A tryptophan on a helix of ribosome modulation factor, from Gammaproteobacteria, was the landmark of this binding site. Around it lay arginines, a glutamate and another tryptophan, with a short loop nearby, offering a nanobody both aromatic surface and charge. All the structures and binding outcomes that follow were computed, not measured.

Target sequence: MRRQKRDSSHRAFIKGYQAGISGKNKSTCPHTEETSLAQDWFNGWREGREDNWSGYNAQACQQKVISL

Starting nanobody: QVQLQESGGGLVQAGGSLRLSCAASGSTSSILDMGWYRQAPGKEREFVAGISERGGTKYADSVKGRFTISRDNDTVYLQMNSLKPEDTAVYYCAATDDGFLDYPDDVSYWGQGTQVTVSS

In silico complex, binder last:
Amino acid sequence: MRRQKRDSSHRAFIKGYQAGISGKNKSTCPHTEETSLAQDWFNGWREGREDNWSGYNAQACQQKVISL
Amino acid sequence: QVQLQESGGGLVQAGGSLRLSCAASGSTSSILDMGWYRQAPGKEREFVAGISERGGTKYADSVKGRFTISRDNDTVYLQMNSLKPEDTAVYYCAATDDGFLDYPDDVSYWGQGTQVTVSS
């Protein structure tokens, strides 16, 4: 249970990051509001949107996705 | 909802400086990006500068190096130095709660605008 919950949290974060760096709006979150998975997705999304906002850098963006 | 109130506009000589302020009120915890657009007579409204939640800044090429955007919670400032007659426009405060500020269709809230006039 603890390991599977951690894996789901990490997947939600990565999906959020990928959405954010792809320029998707906050409202595209697939998780029910105020759940822990929604929060994990938003945390990733905020990271990705900030990377999108600071400008295009294909090497930096690729490196960051690999390291998540 | 969110209301945006601009201040600091006016008339200034070329080479001079102005500082614009915009205060957000209402449901401000939802705000992501804040910043400024401008519209000169006979032109489309254009992005000037924006600042993200985490302080990342973005500038239009025409103002880069002369304008500085900064943010203190729900108030955004635009320091405009080395002003030129071509900077004459109505300046609009803008904010997003869902998308990205540099796409005008993503802007969620607009201020009423403040006139900046730069005389030669």

Residues are numbered sequentially along each chain, not by an antibody scheme. In the starting model, that tryptophan, target Trp53, met all three of the binder's recognition loops, CDR1 to CDR3. Binder Asp33 and Glu53 formed salt bridges with target Arg49 and Arg46, respectively, while CDR3 reached toward target Asn25 and Lys26.

After p.Ser108Asp, the predicted affinity for the target was about the same. This CDR3 position made no lasting contact with the target as either serine or aspartate, so the added charge presumably had nothing to act on. The starting nanobody remained the best design so far.

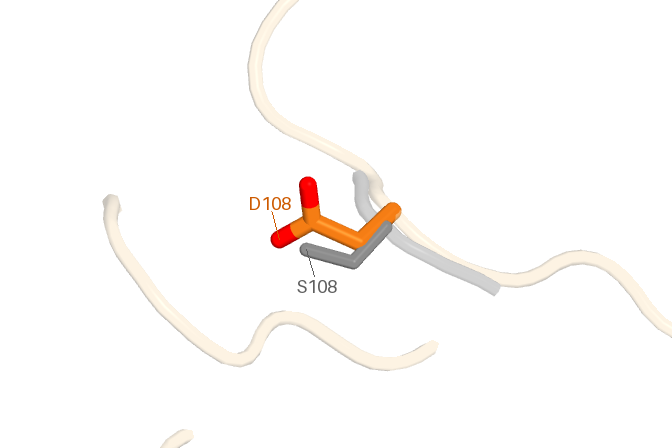
The p.Ser108Asp replacement, with no target residue near enough to draw; close-ups show the old side chain in gray, the new in orange and target residues in blue. Each close-up shows one of several predicted models, with close polar atoms joined by dashes; the text counts only contacts that most of the models share.

In the model, p.Leu32Thr/p.Asp102Asn rendered the binder less sticky toward the target. Leu32 in CDR1 had rested against target Trp45 and Arg49, while Asp102 in CDR3 only grazed target Trp53. The variant could not be placed reliably on the target. A smaller, more polar threonine may have covered the tryptophan less well, but the two replacements were not tested separately.

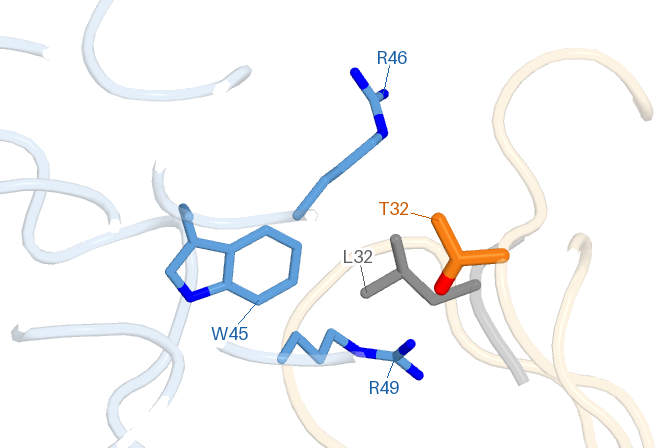
The p.Leu32Thr replacement beside target Trp45, Arg46 and Arg49.

Next came p.Asp98Leu: a better binder, by prediction. In CDR3, the aspartate had lain against target Asn25 and hydrogen-bonded to the backbone of target Lys26. Leucine kept the packing and bonded to Lys26 backbone to backbone, and binder Leu32 gained contact with target Arg46. A backbone bond needs no polar side chain, so leucine may have held the same spot without the cost of stripping water from a charge. This became the best design so far.

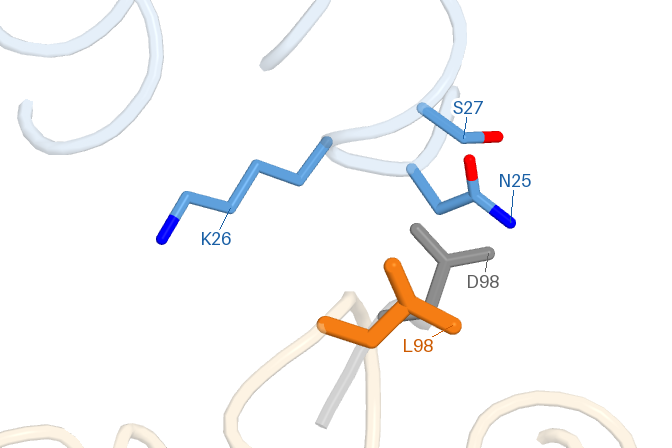
The p.Asp98Leu replacement with target Asn25, Lys26 and Ser27.

Once p.Leu32Glu/p.Ser52Asp was introduced, the nanobody became a far weaker binder in the prediction. Binder Leu32 had leaned on target Trp45, Arg46 and Arg49, and Ser52 in CDR2 had hydrogen-bonded to target Glu50 while touching Trp53. No dependable complex emerged. Charge in place of a greasy contact, or repulsion between the new aspartate and target Glu50, could each have contributed.

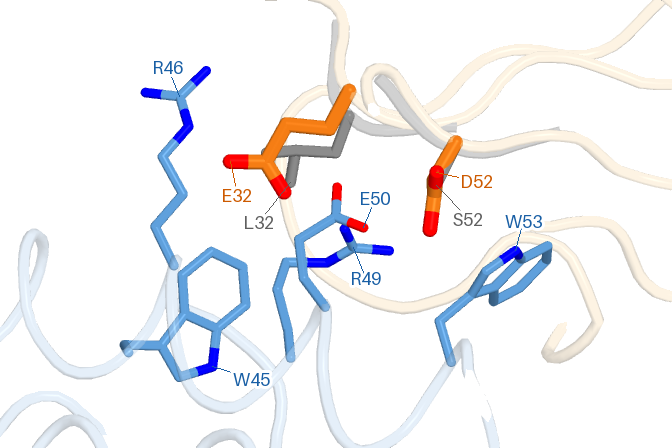
The p.Leu32Glu/p.Ser52Asp variant laid onto the earlier design's pose, with target Trp45, Arg46, Arg49, Glu50 and Trp53.

The p.Asp33Trp/p.Glu53Trp variant was predicted to lose a great deal of affinity. It removed the CDR1 and CDR2 acids that had paired with target Arg49 and Arg46, and its position on the target was uncertain. Tryptophan can stack against arginine, but here the bulky rings apparently could not stand in for salt bridges.

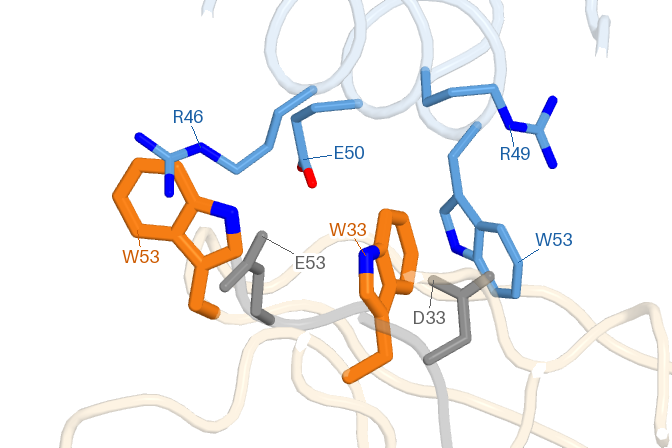
The p.Asp33Trp/p.Glu53Trp replacements with target Arg46, Arg49, Glu50 and Trp53.

With p.Leu98Asn/p.Asp102Trp, the binder's modelled hold on the target loosened. Binder Asn98 kept leucine's contacts and added a backbone hydrogen bond to target Asn25, while binder Trp102 settled against target Trp53, which the aspartate had only brushed. Around Trp53, binder Asp33 gained a hydrogen bond and Phe100 gained packing, but Gly56 and Leu101 lost their contacts. Binder Leu32 also left target Arg46. These mixed changes did not clearly explain the decline.

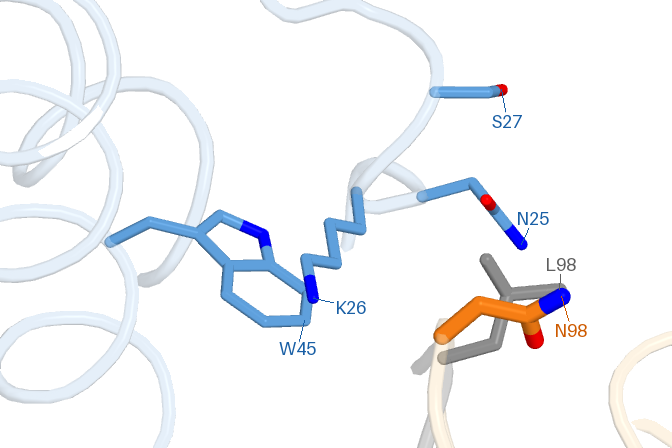
The p.Leu98Asn replacement with target Asn25, Lys26, Ser27 and Trp45.

After p.Glu53Asp/p.Asp106Asn, the computed affinity was higher. In CDR2, Glu53 had bridged to target Arg46; the shorter aspartate engaged both Arg46 and Arg49, though it still sat near the like charge of target Glu50. In CDR3, Asp106 had hardly reached target Asn25, whereas asparagine lay against it and formed a hydrogen bond, as suits an amide that can both donate and accept.

Other contacts shifted too. Binder Leu32 traded the target arginines for Lys26, binder Arg54 gave up its salt bridge to target Glu47 and leaned on Arg46, and binder Gly56 gained a backbone hydrogen bond to target Glu50. Either replacement might have driven the improvement, and both joined Leu98 in the best design so far.

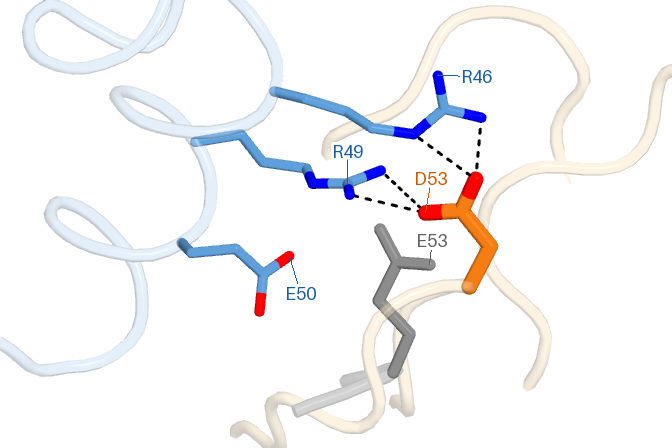
The p.Glu53Asp replacement with target Arg46, Arg49 and Glu50.

In the model, p.Asp33Asn made the binder much less sticky. Binder Asp33 had paired with target Arg49 while lying against Trp53, and with asparagine there was no trustworthy bound arrangement. Because asparagine keeps nearly the same shape but drops the charge, this single replacement suggested that the salt bridge itself mattered.

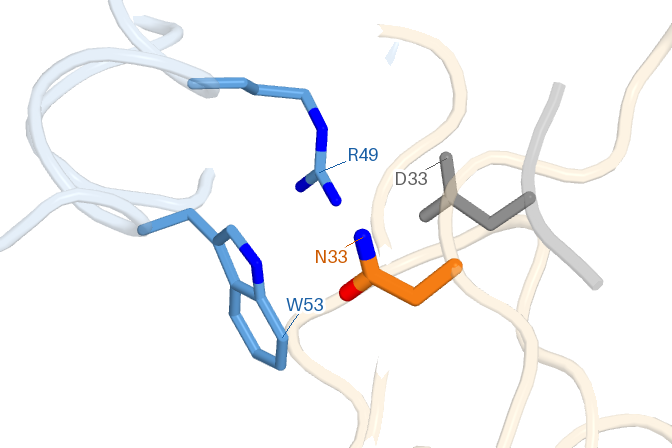
The p.Asp33Asn replacement with target Arg49 and Trp53.

Next came p.Gly56Gln: a far worse binder, by prediction. The CDR2 glycine had made a backbone hydrogen bond to target Glu50, and glutamine rested on target Trp53 instead. Binder Arg54 regained its bridge to target Glu47, but binder Asp53 lost target Arg49 and binder Leu32 lost target Lys26. Glycine permits backbone shapes that other residues resist, so adding a side chain may have distorted the loop.

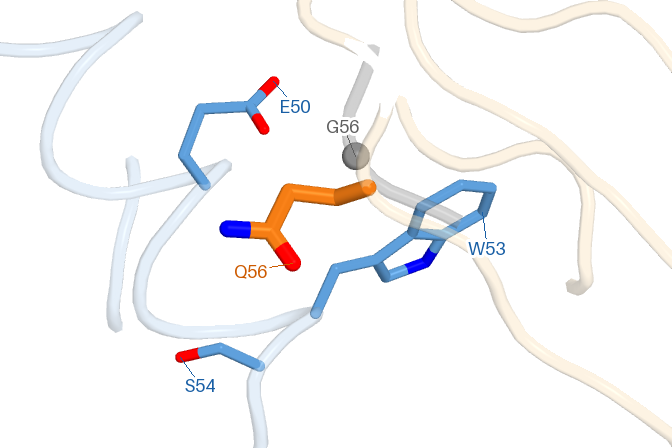
The p.Gly56Gln replacement with target Glu50, Trp53 and Ser54.

Once p.Ser52His/p.Asp53Ala was introduced, the nanobody was expected to bind far more weakly. Alanine could not reproduce binder Asp53's bridges to target Arg46 and Arg49, and histidine put a ring where a small serine had fitted beside target Glu50 and Trp53. Lost charge pairing and crowding were both plausible causes, but the modelled complex was too uncertain to say more.

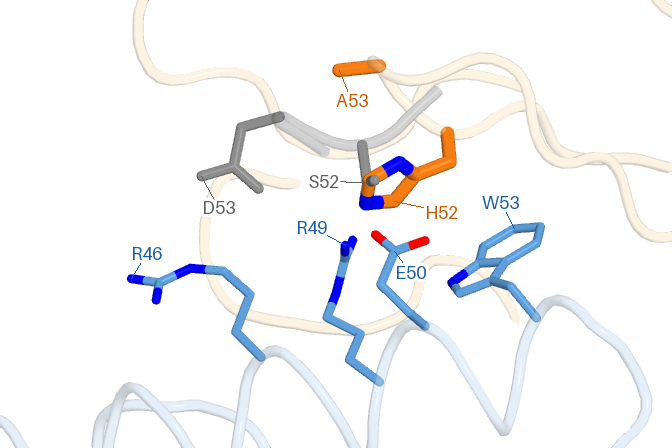
The p.Ser52His/p.Asp53Ala replacements with target Arg46, Arg49, Glu50 and Trp53.

The p.Phe100Tyr variant was predicted to lose much of its affinity. Phe100 in CDR3 had nestled among target Gly20, Gly23, Lys24, Trp45, Arg49, Asn52 and Trp53, and the tyrosine version found no convincing placement. Glycines let a ring approach the backbone closely, so this pocket probably lacked the room, or a hydrogen-bonding partner, for an added hydroxyl.

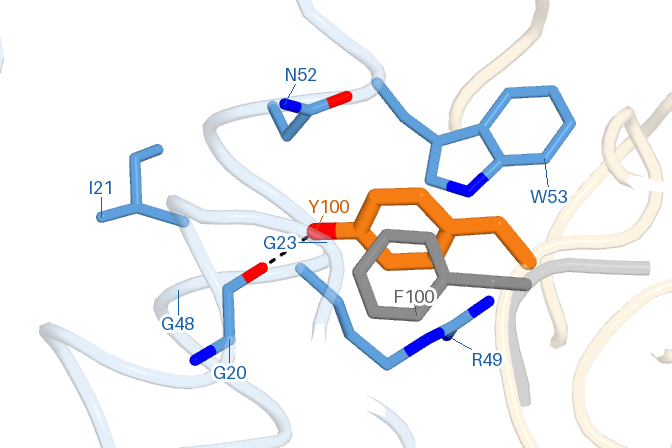
The p.Phe100Tyr replacement among target residues including Gly20, Gly23, Arg49, Asn52 and Trp53.

With p.Gly99Arg, the binder's predicted hold loosened sharply. This CDR3 glycine had only skimmed target Asn25 and Trp45, and the variant gave no reliable contacts to compare. A long, positive side chain may have been unwelcome near the target's arginines, or may have unseated the binder's neighboring Phe100.

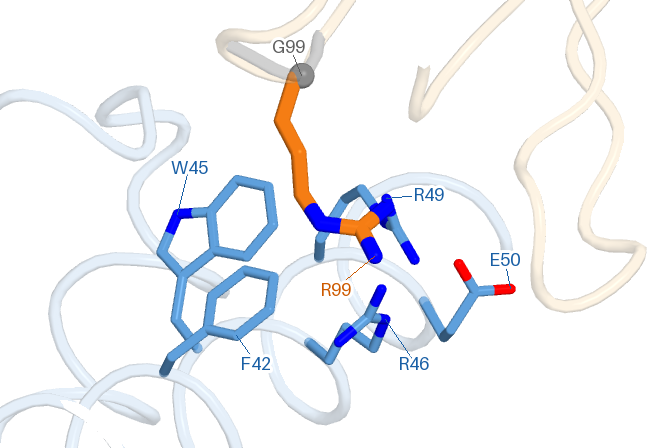
The p.Gly99Arg variant laid onto the earlier design's pose, with target Phe42, Trp45, Arg46, Arg49 and Glu50.

After p.Ile51Thr, the computed affinity was essentially unchanged. Both residues made only glancing contact with target Trp53, which likely explained why this CDR2 position tolerated a smaller, more polar side chain. The replacement was not carried forward.

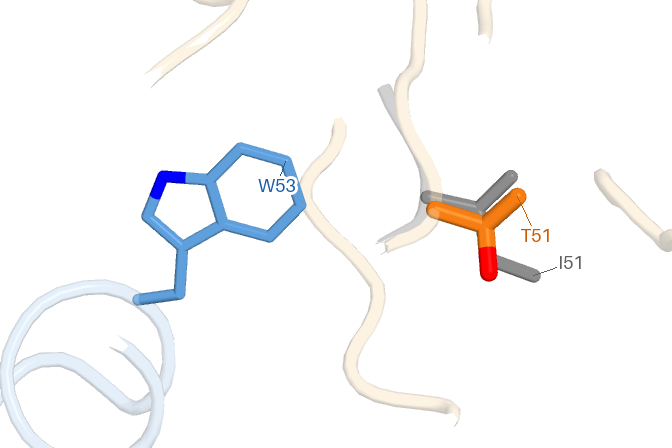
The p.Ile51Thr replacement with target Trp53.

In the model, p.Gly50Trp left the binder far less sticky. The new CDR2 tryptophan pressed against target Trp53, which glycine had scarcely reached. Binder Arg54 gained a salt bridge to target Glu50, and binder Gly99 a backbone hydrogen bond to target Arg49. However, binder Asp33 came off target Trp53, binder Ser52 lost its bond to target Glu50, and binder Leu32 left target Lys26. The large ring seemed to win its contact by displacing more useful ones.

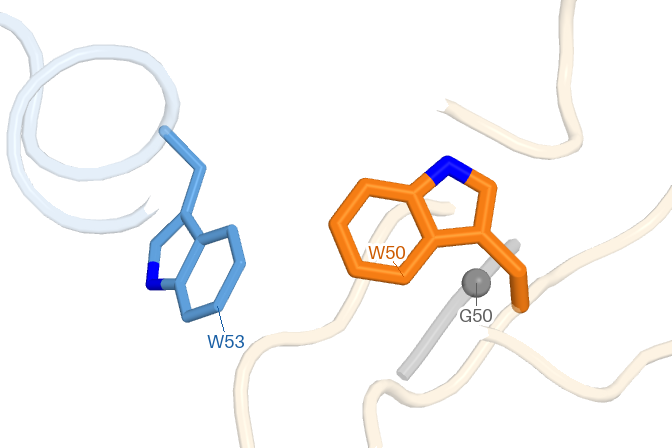
The p.Gly50Trp replacement with target Trp53.

Next came p.Arg54Lys: no real change in predicted binding. Like the arginine before it, the CDR2 lysine lay along target Arg46 and Glu50, although its positive charge came close to that of Arg46. Either long, basic side chain appeared to serve, and the best design so far kept arginine.

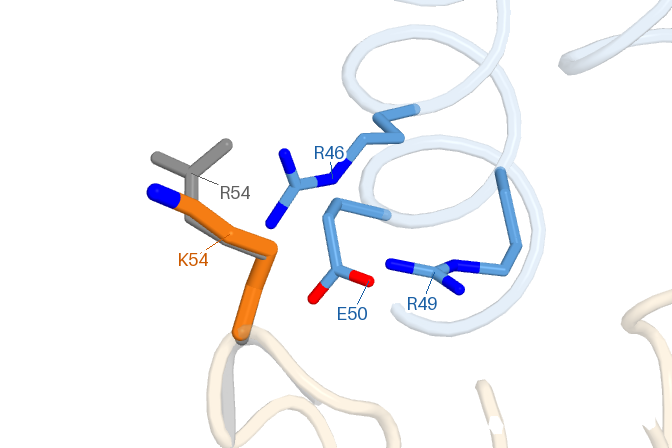
The p.Arg54Lys replacement with target Arg46, Arg49 and Glu50.

Once p.Leu32Ile/p.Lys58Asp was introduced, the nanobody became a much weaker binder in the model. Binder Leu32 had spanned target Lys26, Phe42 and Trp45, whereas isoleucine reached only Trp45. In CDR2, Asp58 touched target Trp53 as lysine had, and binder Arg54 lost contact with target Arg46. Isoleucine's different branching may have cost coverage, and an acid generally suits an aromatic face less well than lysine does, but neither effect was isolated.

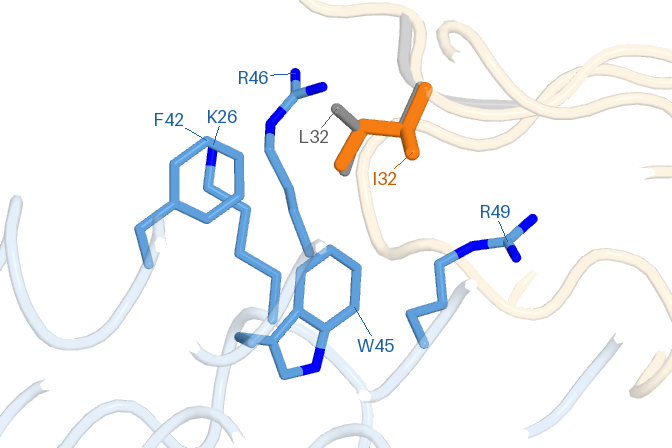
The p.Leu32Ile replacement with target Lys26, Phe42, Trp45, Arg46 and Arg49.

The p.Asp33Leu/p.Arg54Gln variant was expected to lose affinity by a wide margin. Binder Leu33 still touched target Trp53 but could not bridge to Arg49, and binder Gln54 kept target Glu50 but lost Arg46. Binder Phe47 and Gly56 picked up contacts with target Trp53, while binder Leu32, Ser52 and Leu98 each lost packing. The missing charge at binder position 33 was a likely contributor, given the earlier asparagine result.

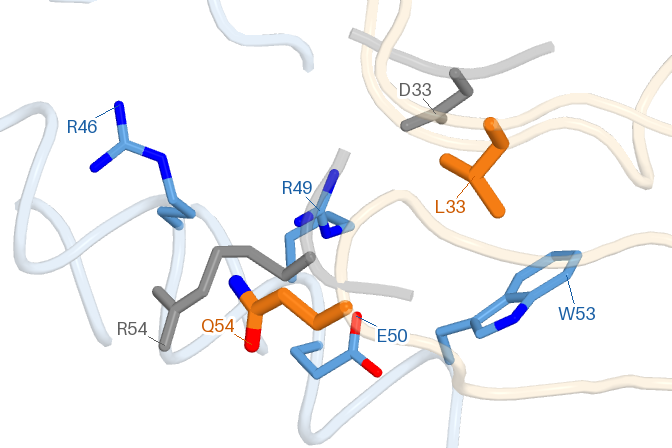
The p.Asp33Leu/p.Arg54Gln replacements with target Arg46, Arg49, Glu50 and Trp53.

The best design overall carried p.Glu53Asp/p.Asp98Leu/p.Asp106Asn. It was predicted to bind far better than the starting nanobody, with a confidently modelled interface.

Final sequence: QVQLQESGGGLVQAGGSLRLSCAASGSTSSILDMGWYRQAPGKEREFVAGISDRGGTKYADSVKGRFTISRDNDTVYLQMNSLKPEDTAVYYCAATDLGFLDYPDNVSYWGQGTQVTVSS

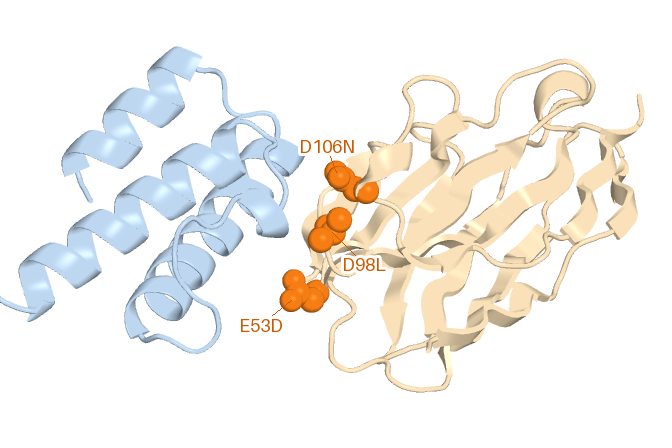
The whole final complex, with the target in pale blue, the binder in pale orange and the side chains that differ from the start as orange spheres.

Against this target, the predictions favored short acids facing the helix arginines, alongside a snugly held aromatic ring. On the binder, that meant Asp33 paired with target Arg49, Asp53 reaching target Arg46 and Arg49, and Phe100 in the pocket by target Gly20 and Gly23. Near target Asn25 and Lys26, they favored leucine over aspartate at binder position 98 and an amide at 106, although Asn106 and Asp53 were only introduced together. The preferred design also kept Leu32 against target Phe42 and Trp45, a small Ser52 bonded to target Glu50, and Lys58 on target Trp53, each supported only by paired replacements.

The predictions argued against neutralizing binder Asp33, adding a hydroxyl to Phe100, or putting large side chains in place of Gly50, Gly56 or Gly99. Target Trp53 was an inviting surface, but adding bulk against it repeatedly came with lost contacts elsewhere and weaker predicted binding.